# Shaping a minibinder against a TusA family sulfurtransferase

A cysteine in a loop stands out in the otherwise helical site on this target, a sulfurtransferase of the TusA family. The binder is a helical miniprotein of 72 residues. All structures and binding outcomes here are computed, and none has been measured.

Target sequence: MEADQTLDAKGLQCPMPLVKAQKAIKKMKSGEILKIVTNDSGSYSDIPAWAKTTGNKLIERKEEEGMYIFWIQKS

Starting binder: SFLDQAGNNPEARATIRRIYRRKMRQIETVRRAAEAHGEGDPEFQDIARVVIPVLRRMMRNEMMRVVREANQ

This is the structural model for those sequences.
């Protein structure tokens, strides 16, 4: 799936993926898609919760080869 | 409180305390970073202002699941 911006959060643990995701999405325009890549298992629930609480849309969530990948659309 | 809602279930109470300690540690990490940046970094202050409430909501939701399972 295509994205307007990509955040590589591999090697980071909560709360750092959330901090970086918020920093990235703040700079984006409404309708743009942020791809987030992490390998922290806590992110599987944390990123969707962050998106919901901040009013952004989780388009897709995948688990691939020990990584967790999210596509978040800025509302 | 969530401890009160867990009643006399020691396993649920221990889990709730564990969630609290973990989430408060995460919140404190964001707070310390914001303090280190000071008032001169308004971008980070805005990020922290959003992220801390997210962490508190996540904590609440995790504790609610523990209570719900304990009362099943």
């Amino acid at each position: 799936m295509e994205a307007d911006q990509t955040l590589d959060a591999k090697g980071l643990q909560c709360p750092m993926p959330l901090v970086k995701a918020q920093k990235a999405i703040k700079k984006m325009k409404s309708g743009e898609i942020l791809k987030i890549v992490t390998n922290d298992s806590g992110s599987y629930s944390d990123i969707p919760a962050w998106a919901k609480t901040t009013g952004n849309k989780l388009i897709e969530r995948k688990e691939e080869e020990g990584m967790y990948i999210f596509w978040i659309q800025k509302s | 409180s969530f401890l009160d809602q867990a009643g006399n279930n020691p396993e649920a109470r221990a889990t709730i305390r564990r969630i609290y300690r973990r989430k408060m540690r995460q919140i404190e990490t964001v707070r310390r970073a914001a303090e280190a940046h000071g008032e001169g970094d308004p971008e980070f202050q805005d990020i922290a202002r959003v992220v801390i409430p997210v962490l508190r909501r996540m904590m609440r939701n995790e504790m609610m699941r523990v209570v719900r399972e304990a009362n099943q």

Binder helix 2 lies against that cysteine, Cys14, and its neighbour Pro15. Helix 3 runs across the target's hydrophobic Leu18 and Val19, reaching target Lys26 at one end and target Asp46, Trp50 and Thr53 at the other. Each mutant is compared with the parent sequence, meaning the best design so far.

## 1. V54A

Q: In which direction does V54A push predicted binding?

A: Downward. Binder Val54, on helix 3, rests against target Trp50 and Thr53. Alanine keeps both contacts, so the contacts alone leave the decline unexplained. The parent sequence keeps valine.

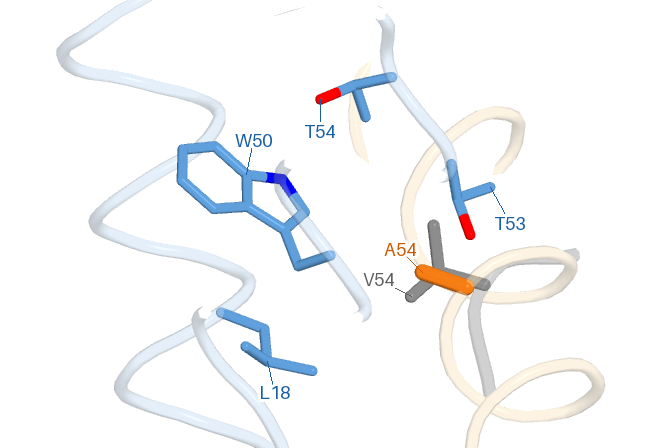
V54A, with the old side chain in gray, the new one in orange, and target Leu18, Trp50, Thr53 and Thr54 in blue. Throughout, dashed lines are the polar contacts of just the one model drawn; the description keeps to bonds found in a majority of the models.

## 2. F44H

Q: Is modelled binding better after F44H, or not?

A: Not better; about the same. Binder Phe44, early in helix 3, leans on target Val19, whereas the more polar histidine only grazes target Lys23. The phenylalanine contact seems dispensable, but the mutation is not adopted.

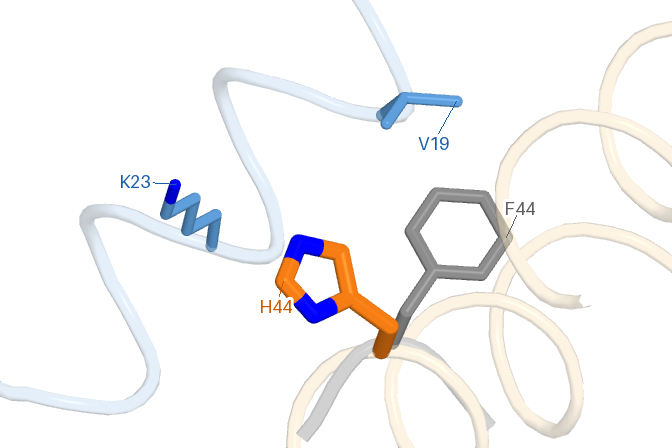
F44H beside target Val19 and Lys23.

## 3. V51S

Q: If V51S were made, would binding suffer?

A: No, it is predicted to hold steady. Binder Val51 sits among target Leu18, Val19 and Gln22, and serine only brushes the last two. New polar contacts from binder Arg22, Lys23 and Gln26 to target Asp46 may offset the lost packing. Valine stays.

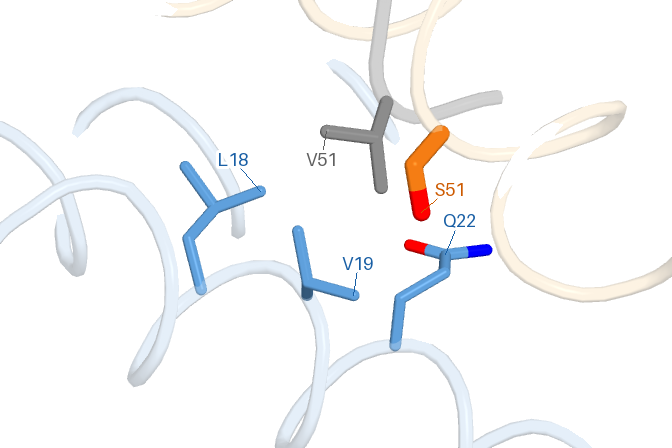
V51S with target Leu18, Val19 and Gln22.

## 4. F2L

Q: If we introduced F2L, should we expect the binder to improve?

A: No, expect no meaningful change. Neither residue at this helix 1 position holds a contact with the target. Binder Lys23 gains a salt bridge to target Asp46 without evident benefit, and the parent sequence stands.

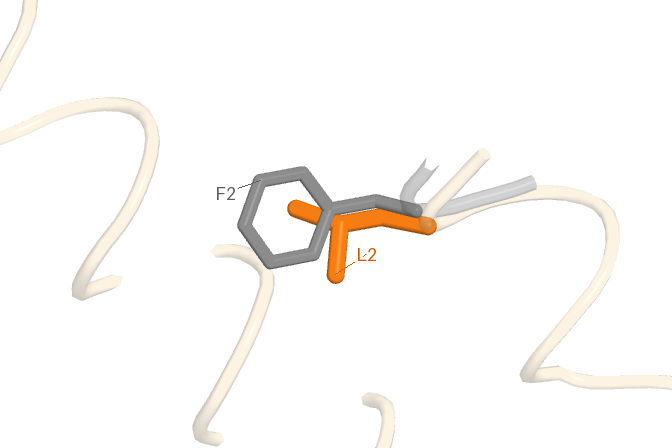
F2L, with no target residue near enough to draw.

## 5. L55F

Q: Which way does L55F move computed binding?

A: Downward. Binder Leu55, on helix 3, meets target Leu18, and phenylalanine reaches Pro15 as well. However, binder Ile47, Val51 and Val54 lose contact with target Gln22, Leu18 and Trp50, respectively, suggesting that the ring unsettles neighbouring packing. Leucine stays.

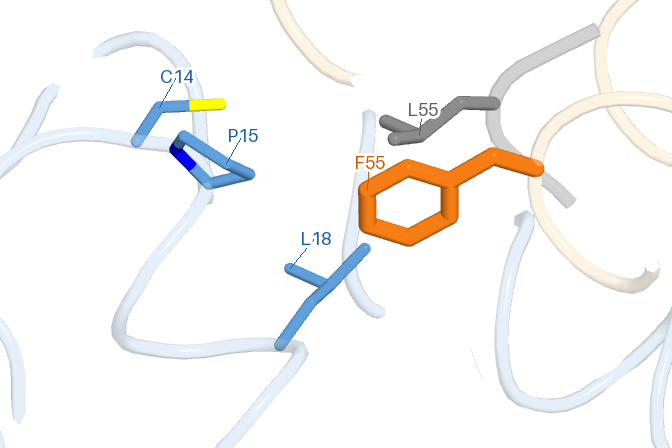
L55F near target Cys14, Pro15 and Leu18.

## 6. I47D+M58N

Q: Is predicted binding better after I47D+M58N, or not?

A: Not. It's worse. Aspartate at binder position 47 gives up target Val19 and Lys23 for a salt bridge to Lys26. Asparagine at 58 hydrogen-bonds to target Asp46 but loses Leu18 and Ala49. The polar gains probably fail to repay the lost hydrophobic packing, though neither mutation is isolated. Both are dropped.

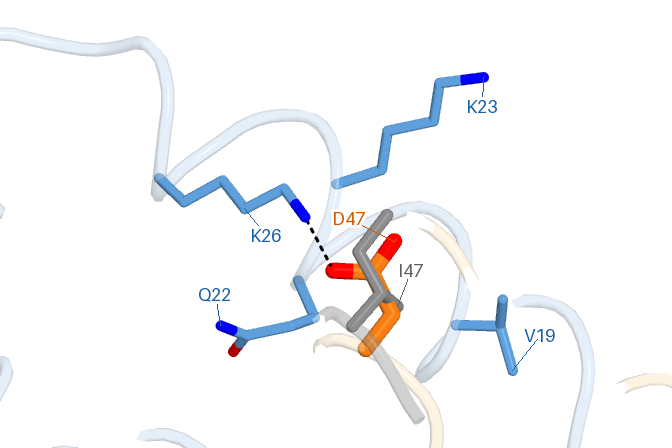
I47D among target Val19, Gln22, Lys23 and Lys26.

## 7. K23N+L55M

Q: If K23N+L55M were made, would binding suffer?

A: Yes, severely, according to the prediction. Binder Lys23 lightly touches target Cys14 and Asp46, and the shorter, neutral asparagine holds neither. Methionine at 55 shifts from target Leu18 to Pro15, while binder Met58 also leaves Leu18. Lost charge, disturbed packing or both could be responsible, and the pair is set aside.

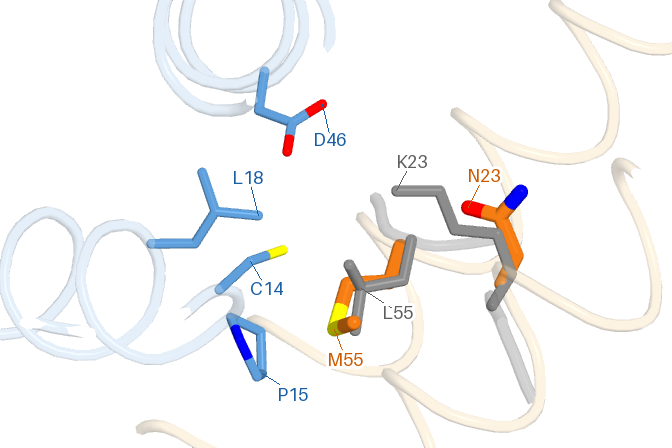
K23N+L55M with target Cys14, Pro15, Leu18 and Asp46.

## 8. P42E

Q: Should we expect P42E to improve the binder?

A: Yes, improvement is expected. Neither residue at position 42, near the start of helix 3, makes a lasting target contact. Binder Lys23 pairs with target Asp46, but that also happens in mutants that do not improve. Glutamate may instead alter the helix or favor the target's lysines from a distance. P42E enters the parent sequence.

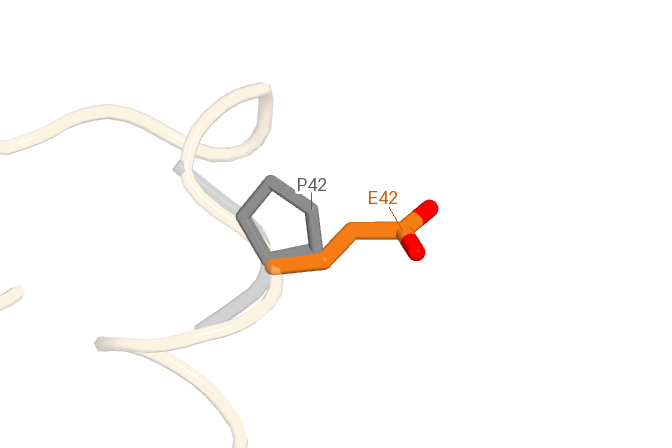
P42E, with no target residue within drawing range.

## 9. V50E

Q: In which direction does V50E push modelled binding?

A: Upward. Binder Val50 lies against target Gln22, while the longer glutamate reaches target Lys26, packing against it and taking over the salt bridge from binder Asp46. Binder Glu43 also pairs with target Lys23, and binder Arg22 with target Asp46. Better charge matching is a plausible cause, and V50E is carried forward.

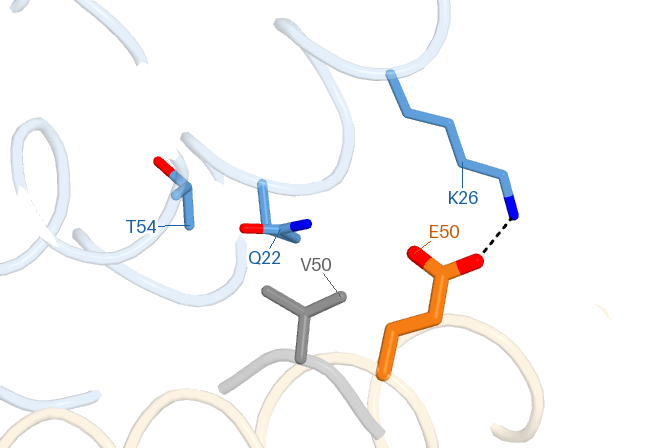
V50E beside target Gln22, Lys26 and Thr54.

## 10. V54A+N61E

Q: Is computed binding better after V54A+N61E, or not?

A: Not. It's far worse. Binder Val54 now touches target Thr54, and alanine meets Trp50 and Thr53 instead. Glutamate at 61 loses asparagine's faint contact with target Thr53. The salt bridges from binder Arg22 and Glu43 disappear, which may reflect a shift in how the binder sits. Neither mutation is kept.

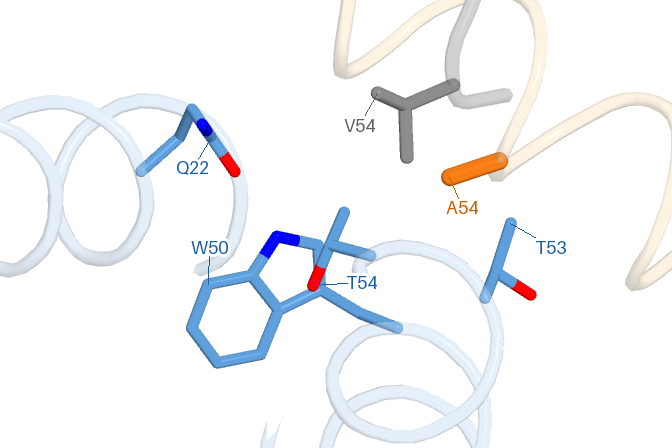
V54A with target Gln22, Trp50, Thr53 and Thr54.

## 11. P53A+V54A

Q: If P53A+V54A were made, would binding suffer?

A: No, it is actually predicted to improve. Binder position 53 has no stable target contact either way, and Ala54 only skims target Trp50, Thr53 and Thr54. Binder Glu50 gains a hydrogen bond to target Gln22, and binder Val30 reaches target Val19.

Proline distorts helices, so removing it may let helix 3 settle differently. V54A's earlier declines point toward P53A, but that mutation is not tested alone. Both join the parent sequence.

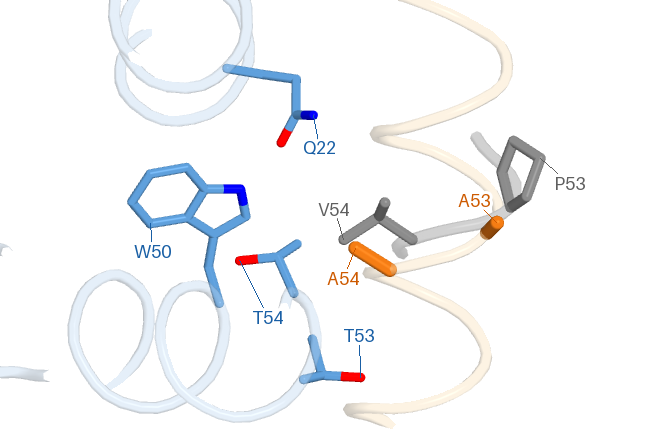
P53A+V54A near target Gln22, Trp50, Thr53 and Thr54.

## 12. V30A+V51L

Q: If we introduced V30A+V51L, should we expect improvement?

A: No, expect a decline. Binder Val30, on helix 2, covers target Pro15 and Val19, while alanine hardly reaches Pro15. Leucine at 51 retains target Leu18 and Val19 but loses Gln22. Either change could loosen the fit, so both valines remain.

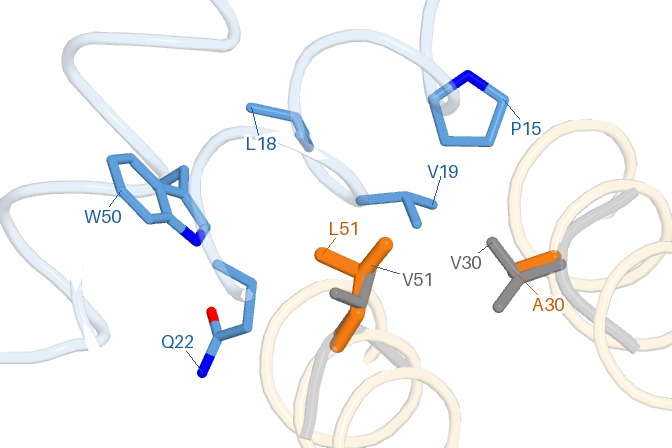
V30A+V51L around target Pro15, Leu18, Val19 and Gln22.

## 13. E50L+L55F

Q: Which way does E50L+L55F push predicted binding?

A: Steeply downward. Leucine at binder position 50 still touches target Gln22 but cannot supply glutamate's hydrogen bond to it or the salt bridge to Lys26. Phenylalanine at 55 presses more closely on target Pro15 and Leu18, and binder Val51 again loses Leu18. Both mutations plausibly contribute, and neither is retained.

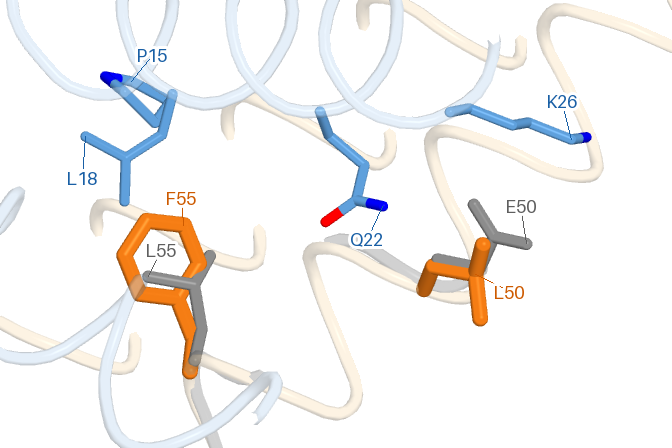
E50L+L55F with target Pro15, Leu18, Gln22 and Lys26.

## 14. R22L+V51Q

Q: Is modelled binding better after R22L+V51Q, or not?

A: Not. It's much worse. The mutant cannot be placed reliably on the target, so its contacts are unknown. Leucine cannot reproduce binder Arg22's salt bridge to target Asp46, and glutamine brings a larger, polar group where binder Val51 meets target Leu18 and Val19. Either could matter, and both are discarded.

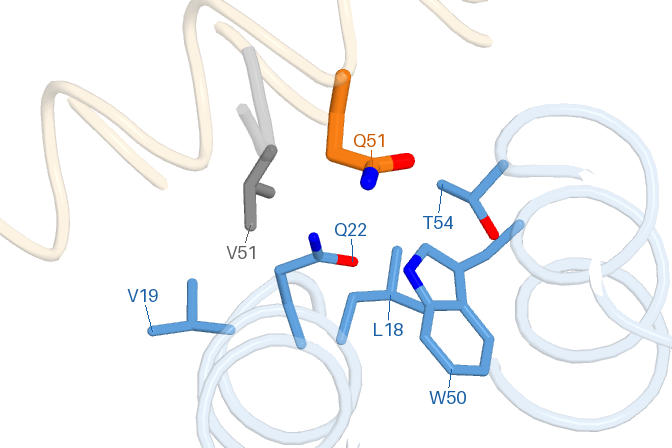
V51Q near target Leu18, Val19, Gln22 and Trp50.

## 15. R57S

Q: If R57S were made, would binding suffer?

A: No, it is expected to hold steady. Binder Arg57 hydrogen-bonds to both the backbone and side chain of target Thr53. Serine preserves the side-chain bond, which may be enough. The parent sequence keeps arginine.

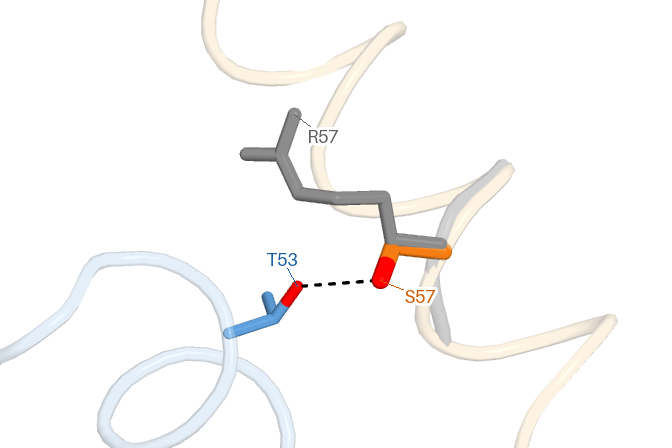
R57S beside target Thr53.

## 16. I47Q

Q: Should we expect a better binder from I47Q?

A: No, expect a decline. Binder Ile47 nestles against target Gln22 and Lys23. Glutamine hydrogen-bonds to the backbone of target Val19 but leaves Gln22, and binder Glu50 loses its packing against target Lys26. Together with I47D+M58N, this suggests that position 47 favors a nonpolar side chain. Isoleucine stays.

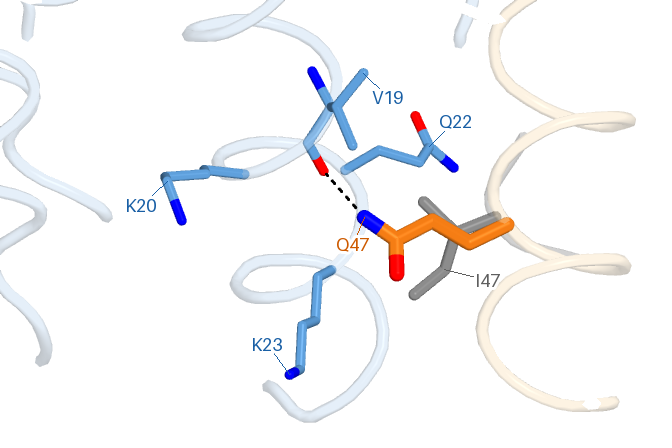
I47Q among target Val19, Lys20, Gln22 and Lys23.

## 17. N61E

Q: In which direction does N61E push computed binding?

A: Nowhere; it stays about level. Binder Asn61 has no persistent contact, and glutamate only grazes target Lys52 and Thr53. Binder Glu43 loses a salt bridge to target Lys27 at no apparent net cost. The parent sequence is unchanged.

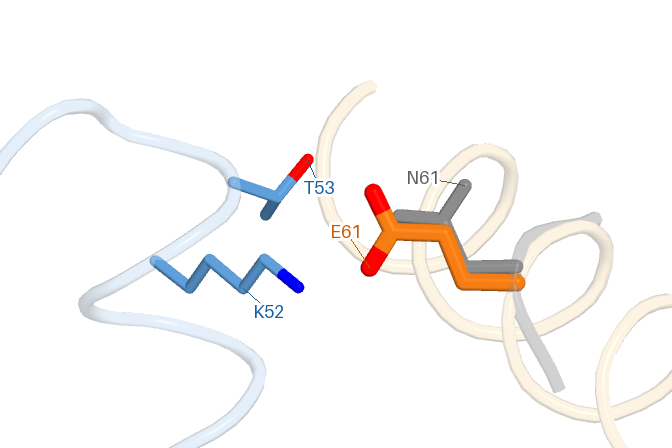
N61E near target Lys52 and Thr53.

## What this target wants from a binder

The best design carries P42E+V50E+P53A+V54A and is predicted to bind far better than the starting binder.

Final sequence: SFLDQAGNNPEARATIRRIYRRKMRQIETVRRAAEAHGEGDEEFQDIAREVIAALRRMMRNEMMRVVREANQ

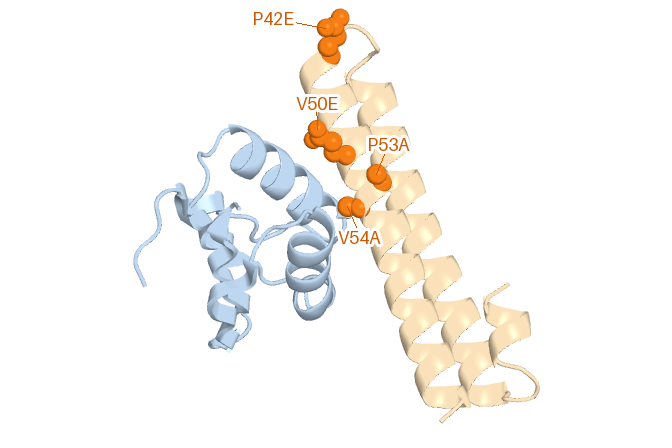
The whole final complex, with the target in pale blue, the binder in pale orange, and side chains that differ from the start as orange spheres.

The predictions favor a hydrophobic centre. Binder Val30, Val51 and Met58 cover target Pro15, Leu18, Val19 and Trp50, while binder Ile47 lies along target Gln22 and Lys23. Leucine fares best at binder position 55, despite its light contacts.

Around that centre, they favor complementary charges: binder Glu50 facing target Lys26, and binder Arg22 and Lys23 facing target Asp46, although the evidence for these two basic residues comes from double mutants. Helix 3 does better with glutamate at 42 and with alanines at 53 and 54 together. Binder positions 2, 44, 51, 57 and 61 each tolerate the substitution tried alone.

The predictions argue against polar residues at binder position 47, phenylalanine at 55, and shrinking Val54 while Pro53 remains. They also caution against giving up snug packing merely to add a hydrogen bond.